Designing an antibody Fv against a Desulfofustis coiled coil protein

The target is a coiled coil domain-containing protein from unclassified Desulfofustis.

Target sequence: MSAKEAYRKEMEVELEVAQVKLKMLRALTASLKLEDGNEHARIIDSAELKVDDMRTRLRKLDRAQGNTWQQVQNGVEEVWAGLQITLNDVHTGFGVK

Starting Fv, numbered sequentially along each chain: VH: EVQLVESGGGLVQPGGSLRLSCATSGFVIDAHTMSWVRQPPGKALEWLGFIRIESFGSTTEYSASVKGRFSISRDNSQSILYLQMNTLRAEDSATYYCARHERPSAGIGYWGQGTSVTVSS VL: DIVMTQSPSSLAVSAGEKVTMSCKSSQSLLSSNGEYNKLAWYQQKPGQSPKLLIYWARILYSGVPDRFTGSGSGTDFTLTINGVQAEDLAVYYCKQDQTPPTFGGGTKLELK

Modelled complex:
Amino acid sequence: MSAKEAYRKEMEVELEVAQVKLKMLRALTASLKLEDGNEHARIIDSAELKVDDMRTRLRKLDRAQGNTWQQVQNGVEEVWAGLQITLNDVHTGFGVK
Amino acid sequence: EVQLVESGGGLVQPGGSLRLSCATSGFVIDAHTMSWVRQPPGKALEWLGFIRIESFGSTTEYSASVKGRFSISRDNSQSILYLQMNTLRAEDSATYYCARHERPSAGIGYWGQGTSVTVSS
Amino acid sequence: DIVMTQSPSSLAVSAGEKVTMSCKSSQSLLSSNGEYNKLAWYQQKPGQSPKLLIYWARILYSGVPDRFTGSGSGTDFTLTINGVQAEDLAVYYCKQDQTPPTFGGGTKLELK
Repeated sequence: MSAKEAYRKEMEVELEVAQVKLKMLRALTASLKLEDGNEHARIIDSAELKVDDMRTRLRKLDRAQGNTWQQVQNGVEEVWAGLQITLNDVHTGFGVK
Repeated sequence: EVQLVESGGGLVQPGGSLRLSCATSGFVIDAHTMSWVRQPPGKALEWLGFIRIESFGSTTEYSASVKGRFSISRDNSQSILYLQMNTLRAEDSATYYCARHERPSAGIGYWGQGTSVTVSS
Repeated sequence: DIVMTQSPSSLAVSAGEKVTMSCKSSQSLLSSNGEYNKLAWYQQKPGQSPKLLIYWARILYSGVPDRFTGSGSGTDFTLTINGVQAEDLAVYYCKQDQTPPTFGGGTKLELK
């Protein structure tokens, strides 16, 4: 298995885990006060946009020829880092000391 | 299981040369940026340099403290990382670690146990 | 080069106490897309190799106890240990990846 193939498969698994987490977090926000629920919903929407962006970039990875796939990989890593920060922030609660 | 095992440390005189090896297993060595990091006895960690993967030309970068004296190379077929140290000085005495970077900017998740280098008359 | 300054250089606390330590960078560690910081924290116990604790300033590495938390952004970062335990005796280092990596000087944690 090539390094590109190994990377793509790893990121697909991570993306599936993130989508399951988002689904669970959205269900939990339904039980919050309206004001708190609206803020969490906006953040979850932002995370879902990042999931879509990653899916698009992973398709670009498949189309990259030769050694150019690493340039696409950098973009994937930037979005993935932002997604993980967003998931961490929702999970730990914003402003909770 | 990811493993990094350094070897080649020892006692060497000032002005001498030494080559350290890092045997890797459990991953594709060319799938990760690899670093060398040292620590003089009782002192802080110091990053020395890294080598990028082959698709980025296996380019290297070095700290100012070792640039021009140390060089990093990699044997992908044997899964070995090397550190060539030339023109050694007493201040190069340290434990030397082989290090595997995780995702870009996500830190160094795997470290070897280190090999000791002593530069002394 | 980006200079990383850690403080204090050492501190001593009793088991169960909350500990904070500082890491400051000479330049911003915020990523180009503004969403994460290129900072990691490492623990080095006596006689051992360093271990990654936290990356991107606040994400716990796999297997790290949740008493460790990272915070901060830009140039000012904090590592917090909430309820220090005996096994936390170590030197703690921060490291930046915005440019070729540099480590801070370390903070030595001692237990009274």

Every structure and binding outcome described here is a computational prediction, not a measurement.

Problem 1. The starting design is the first incumbent, the design to beat. This step makes heavy-chain R103K and light-chain W56R. The arginine forms salt bridges with target Glu10 and Glu77 and lies against Met11 and Trp80; the tryptophan rests on target Ala81 and Gln84. How does the variant compare?

Solution. It scores far below the incumbent, and no reliable complex emerges. Lysine may lack arginine's reach, or a charge may be unwelcome beside target Ala81; the effects cannot be separated.

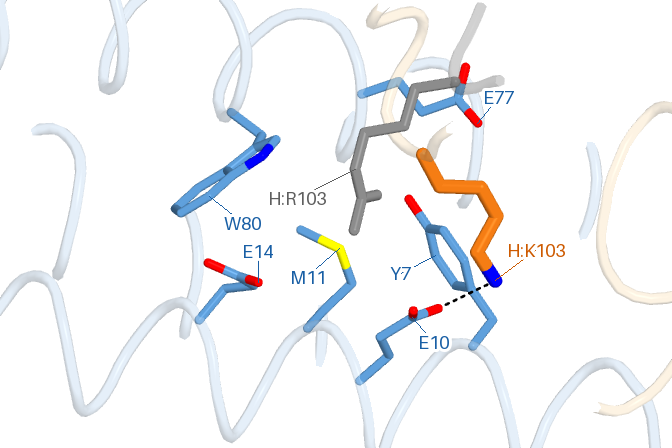
Heavy-chain R103K near target Glu10, Glu77 and Trp80, with the old side chain gray, the new one orange and target residues blue. Each close-up shows one of several predicted models, with close polar atoms joined by dashes; the text counts only contacts that most of the models share.

Problem 2. Light-chain W56L alone replaces the tryptophan that covers target Ala81 and Gln84. What happens?

Solution. Predicted affinity is higher, and the variant becomes the incumbent. Leucine meets target Ala81 and Ile85, a plausible nonpolar match. Heavy-chain Ser55 gains a hydrogen bond to target Gln73, heavy-chain Ala106 reaches target Trp80, and heavy-chain Arg103 shifts a salt bridge from target Glu77 to Glu14, so the benefit may be partly indirect.

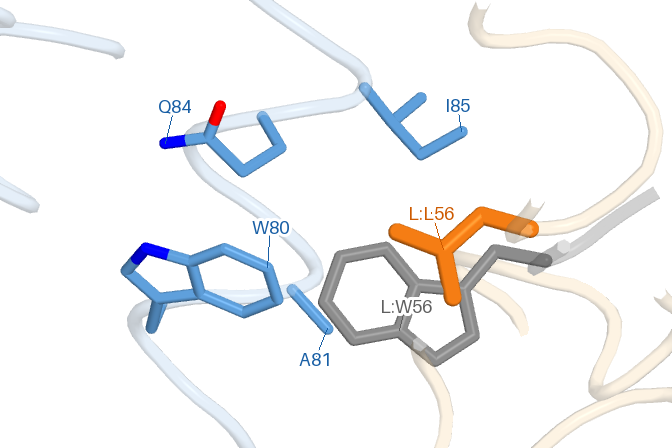
Light-chain W56L beside target Ala81, Gln84 and Ile85.

Problem 3. Heavy-chain I53L and F56M, in CDR-H2, accompany light-chain Y36R. The isoleucine grazes target Gln73, the phenylalanine contacts target Gln70 and Asn74, and the tyrosine covers target Glu78, Ala81 and Ile85. What is predicted?

Solution. The calculation strongly disfavors the set and gives no dependable pose. Placing arginine against a partly nonpolar patch is one possible cause.

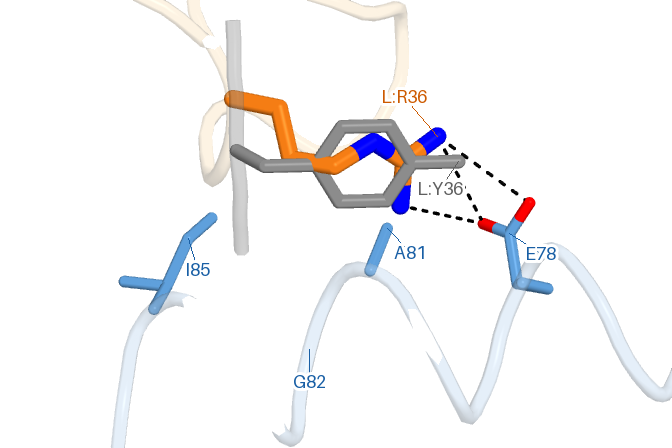
Light-chain Y36R with target Glu78, Ala81 and Ile85.

Problem 4. Heavy-chain R103L joins light-chain S32D and L56I. The arginine, in CDR-H3, pairs with target Glu10 and Glu14, the serine brushes target Glu78, and the leucine meets target Ala81 and Ile85. How does this step fare?

Solution. The variant is predicted to bind far worse. Heavy-chain Leu103 contacts target Tyr7 but cannot form salt bridges, probably the main cost. Light-chain Ile56 keeps leucine's partners, and light-chain Asp32 makes no consistent contact.

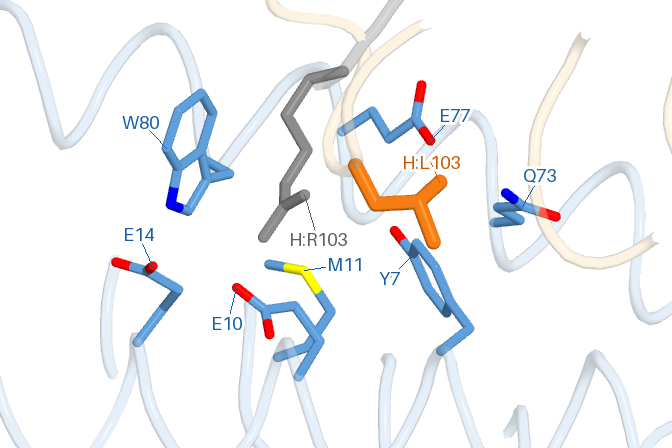
Heavy-chain R103L among target Tyr7, Glu10, Glu14 and Glu77.

Problem 5. Heavy-chain G57S comes with light-chain N33D and I59D. The glycine has no regular partner, the asparagine hydrogen-bonds to target Glu78, and the isoleucine touches target Gln84, Ile85 and Asn88. What follows?

Solution. Predicted affinity is much lower, and the binding geometry is uncertain. The aspartates may be repelled by a helix that already carries target Glu78 and Asp89.

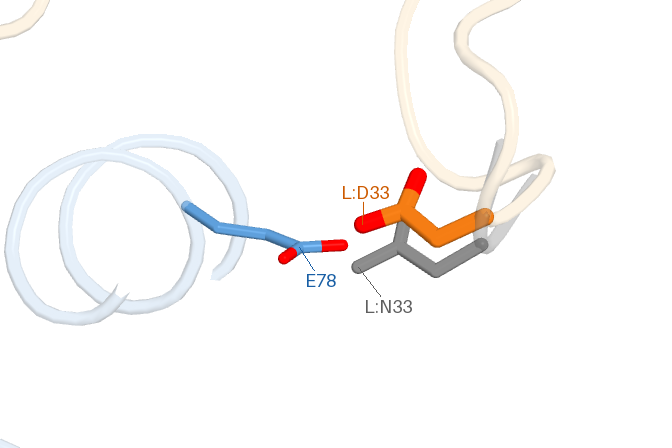
Light-chain N33D near target Glu78, with the variant superimposed on the incumbent's pose.

Problem 6. The replacements are heavy-chain D30G and F56R and light-chain E35I. The aspartate skims target Ala3, the phenylalanine lies against target Gln70 and Asn74, and the glutamate forms a salt bridge with target Lys50. Which way does the prediction go?

Solution. The calculation favors this variant, and all three replacements carry forward. Heavy-chain Arg56 hydrogen-bonds to target Gln73, Asn74 and the Gln70 backbone. Heavy-chain Gly30 stays near target Ala3, while light-chain Ile35 lightly touches target Gly82 and Ile85. Arginine's donors plausibly suit this amide-rich patch, although its contribution is not isolated.

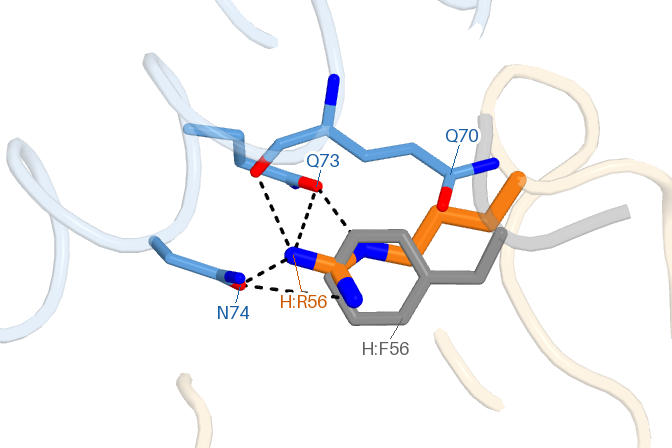
Heavy-chain F56R facing target Gln70, Gln73 and Asn74.

Problem 7. Heavy-chain G30Y and S55Y are combined with light-chain Y36D. The glycine just reaches target Ala3, and the serine contacts target Lys4 and Trp69. The old tyrosine hydrogen-bonds to target Glu78 and covers Ala81 and Ile85. What results?

Solution. The combination scores far below the incumbent and cannot be placed with confidence. The new rings may crowd the interface, or aspartate may be a poor cover for nonpolar surface.

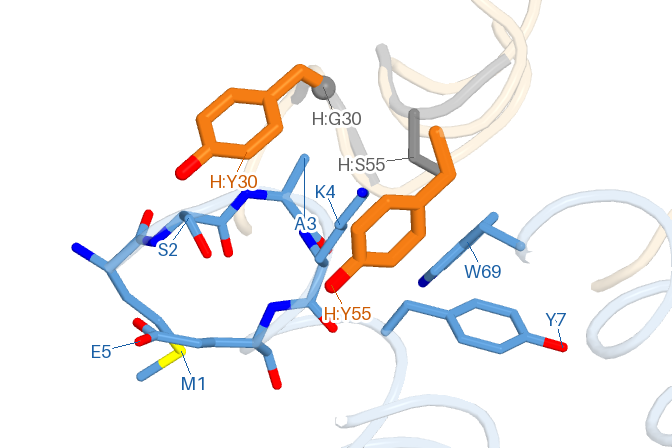
Heavy-chain S55Y and G30Y, overlaid on the incumbent's pose, near target Ala3, Lys4 and Trp69.

Problem 8. Heavy-chain P104E replaces a proline resting on target Glu77. Light-chain R58K replaces an arginine that touches target Ile85 and forms a salt bridge with Asp89. How does the pair compare?

Solution. It is predicted to bind worse. Lysine keeps both interactions, whereas heavy-chain Glu104 hardly meets target Glu77. Charge repulsion or the loss of proline's rigidity could be responsible.

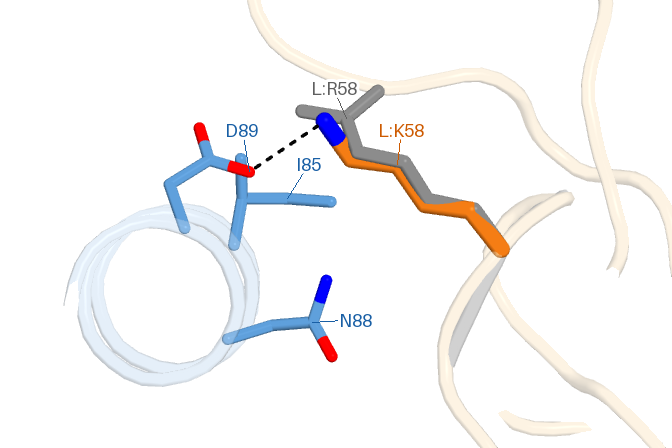
Light-chain R58K alongside target Ile85, Asn88 and Asp89.

Problem 9. Heavy-chain S55N is paired with the reversion light-chain L56W. The serine sits against target Lys4 and Trp69, the leucine against target Ala81 and Ile85. What is the effect?

Solution. The variant scores above the incumbent and takes its place. Heavy-chain Asn55 hydrogen-bonds to target Trp69 and Gln73 and adds a backbone hydrogen bond with Gln70. Light-chain Trp56 spans target Ala81, Gln84 and Ile85. Since leucine outscores tryptophan in step 2, the asparagine's polar network is the likelier cause, though it is not tested alone.

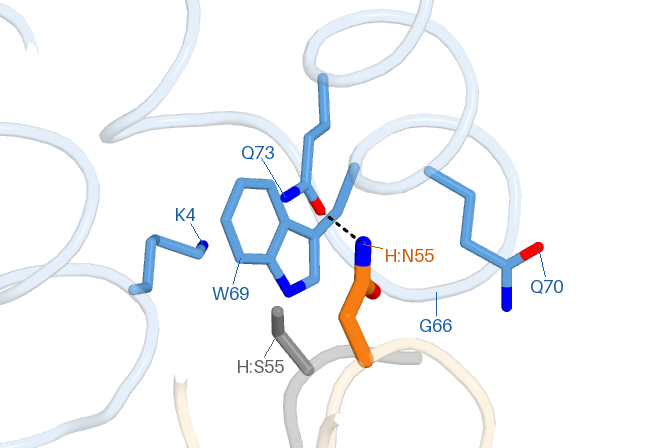
Heavy-chain S55N next to target Trp69, Gln70 and Gln73.

Problem 10. This step makes heavy-chain E54T and R56F and light-chain Y36H. The glutamate touches target Ala3, the arginine contacts target Gln70 and hydrogen-bonds to Asn74, and the tyrosine covers target Ala81 and Ile85. What happens?

Solution. Predicted affinity is far lower. Histidine keeps the tyrosine's contacts, but threonine finds no stable partner. Phenylalanine lies on target Trp69, Gln70 and Gln73 without hydrogen bonding, and heavy-chain Asn55 loses its bond to target Gln73. A weakened CDR-H2 network is a reasonable explanation.

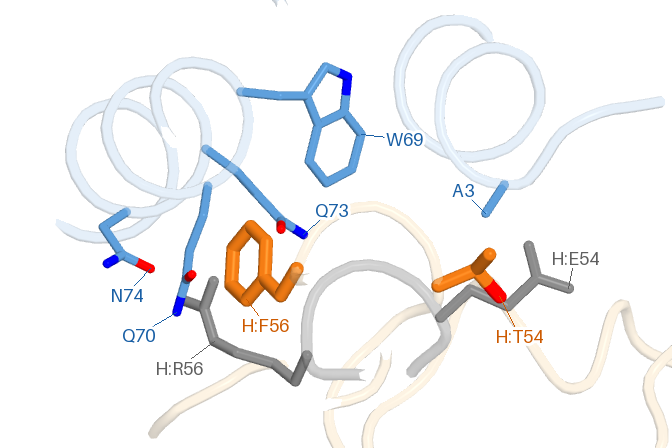
Heavy-chain R56F and E54T with target Ala3, Trp69, Gln70 and Asn74.

Problem 11. Light-chain R58N and I59L alter CDR-L2, where the arginine pairs with target Asp89 and the isoleucine contacts target Asn88. How does the calculation respond?

Solution. It strongly disfavors the pair. Leucine touches target Gln84 and Asn88, but asparagine only brushes Asn88. Losing the salt bridge to target Asp89 probably matters, and the one between heavy-chain Arg103 and target Glu77 also disappears.

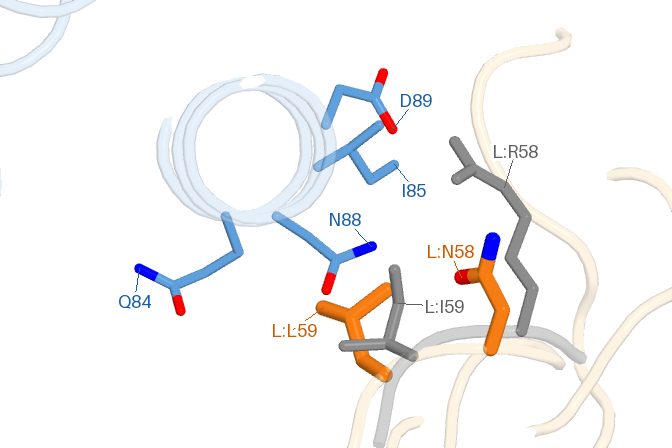
Light-chain I59L and R58N near target Gln84, Asn88 and Asp89.

Problem 12. Heavy-chain N55S and R56F replace residues that together hydrogen-bond to target Trp69, Gln70, Gln73 and Asn74. Light-chain I35Q replaces an isoleucine now resting on target Ala81 and Ile85. What is expected?

Solution. This variant is predicted to bind much worse. Of those hydrogen bonds, only the one to target Gln73 survives, made by serine, and the new glutamine merely grazes target Gly82 and Ile85. Both polar and nonpolar losses may contribute.

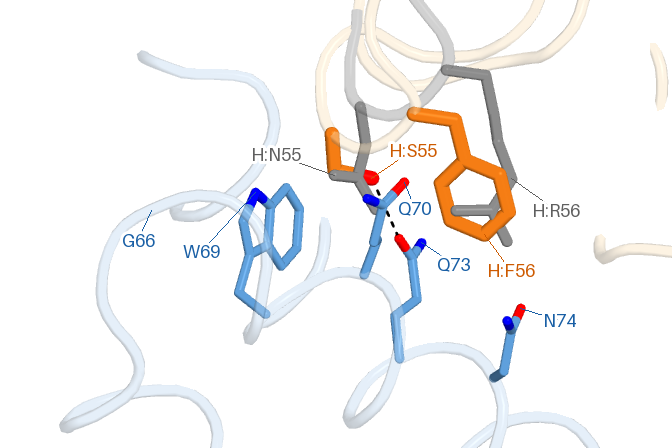
Heavy-chain N55S and R56F opposite target Trp69, Gln70, Gln73 and Asn74.

Problem 13. Heavy-chain V28I and R103K accompany light-chain I59F. The valine contacts target Met1 and Ala6, the arginine touches target Tyr7 and bridges Glu10 and Glu77, and the isoleucine meets target Asn88. How do they fare?

Solution. Together they score far below the incumbent. Lysine retains target Tyr7 and Glu10 but not Glu77, heavy-chain Ile28 keeps only target Ala6, and phenylalanine contacts target Ile85 and Asn88. Arginine's broad guanidinium group may span two carboxylates more readily than lysine's amine.

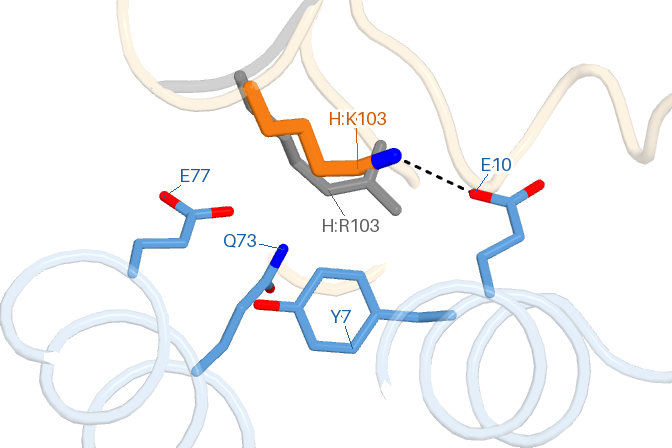
Heavy-chain R103K amid target Tyr7, Glu10 and Glu77.

Problem 14. Heavy-chain V28T and R56H come with light-chain R58Y. The old residues respectively touch target Met1 and Ala6, hydrogen-bond to target Asn74, and form a salt bridge with target Asp89. What is the outcome?

Solution. Predicted affinity is lower. Threonine keeps only target Ala6, histidine touches target Gln70 without bonding to Asn74, and tyrosine hydrogen-bonds to target Asp89. Each seems to be only a partial substitute.

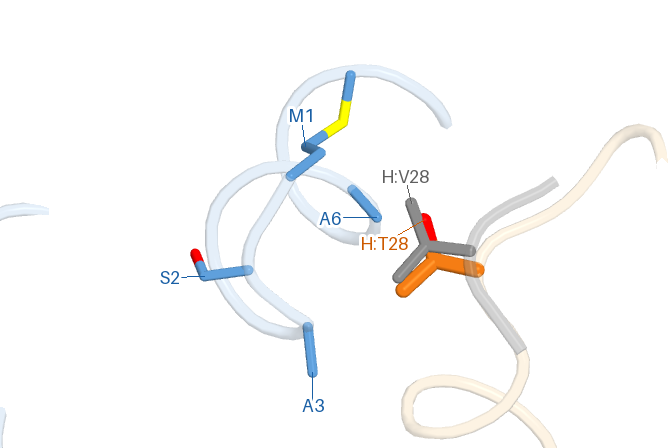
Heavy-chain V28T by target Met1, Ala3 and Ala6.

Problem 15. Light-chain Y36F removes the hydroxyl from the CDR-L1 ring lying on target Ala81 and Ile85. How does it compare?

Solution. It scores about level with the incumbent, which stays. Phenylalanine makes the same contacts, suggesting that the hydroxyl adds little here.

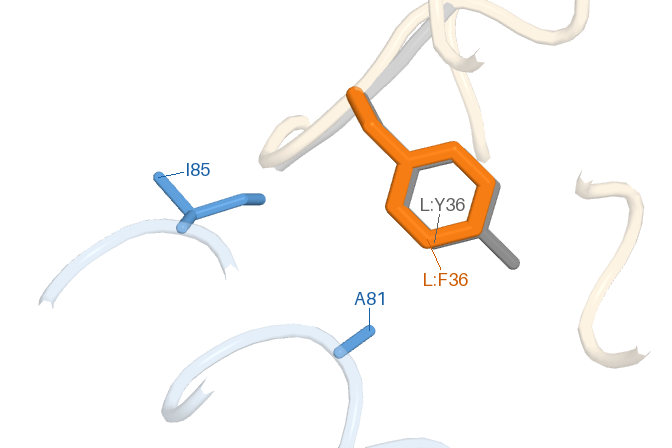
Light-chain Y36F against target Ala81 and Ile85.

Problem 16. Light-chain I59L alone changes the side chain touching target Asn88. What does the calculation show?

Solution. Predicted affinity is essentially unchanged, so isoleucine is kept. Leucine also contacts target Asn88, and this tolerance points to light-chain R58N as the likely source of the loss in step 11.

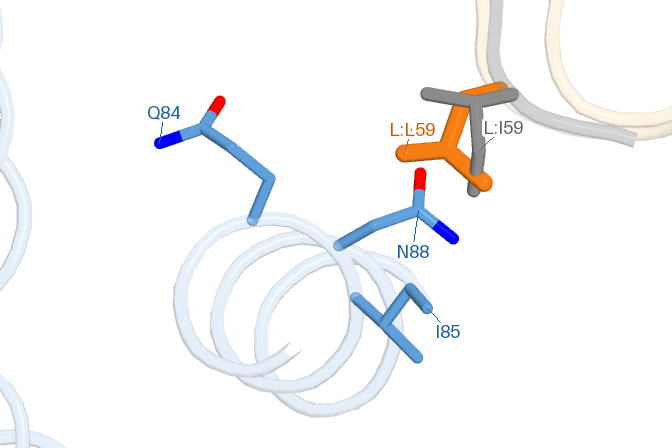
Light-chain I59L beside target Gln84, Ile85 and Asn88.

The best design overall comes from step 9 and is predicted to bind far better than the start, with a confidently modelled interface. It carries heavy-chain D30G, S55N and F56R and light-chain E35I, with light-chain Trp56 restored.

Final sequence: VH: EVQLVESGGGLVQPGGSLRLSCATSGFVIGAHTMSWVRQPPGKALEWLGFIRIENRGSTTEYSASVKGRFSISRDNSQSILYLQMNTLRAEDSATYYCARHERPSAGIGYWGQGTSVTVSS VL: DIVMTQSPSSLAVSAGEKVTMSCKSSQSLLSSNGIYNKLAWYQQKPGQSPKLLIYWARILYSGVPDRFTGSGSGTDFTLTINGVQAEDLAVYYCKQDQTPPTFGGGTKLELK

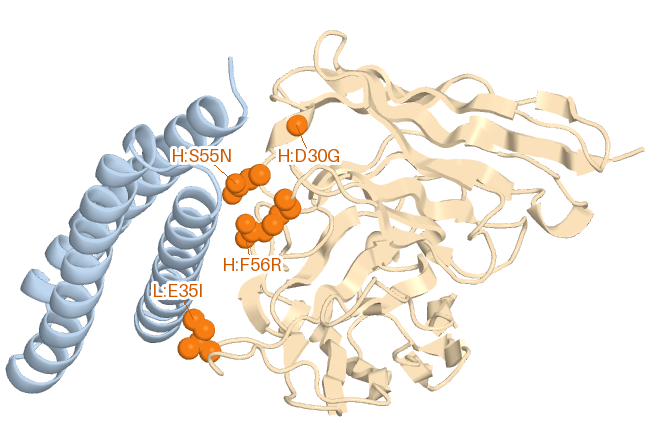
The final complex, with the target pale blue, the binder pale orange and side chains that differ from the start as orange spheres.

The predictions favor arginine opposite this target's acidic sites: heavy-chain Arg103 at target Glu10 and Glu77, and light-chain Arg58 at target Asp89. They favor hydrogen-bonding side chains, heavy-chain Asn55 and Arg56, along target Trp69 to Asn74. Over target Ala81 and Ile85 they favor hydrophobic cover from light-chain Ile35, tyrosine or phenylalanine at light-chain position 36, and leucine or tryptophan at light-chain position 56. Light-chain position 59 accepts isoleucine or leucine against target Asn88.

They disfavor designs that replace those arginines, thin out the CDR-H2 hydrogen bonds, put charges on the hydrophobic patch or add carboxylates near the target's own. Most of these preferences are inferred from combined replacements, so each position's share remains uncertain.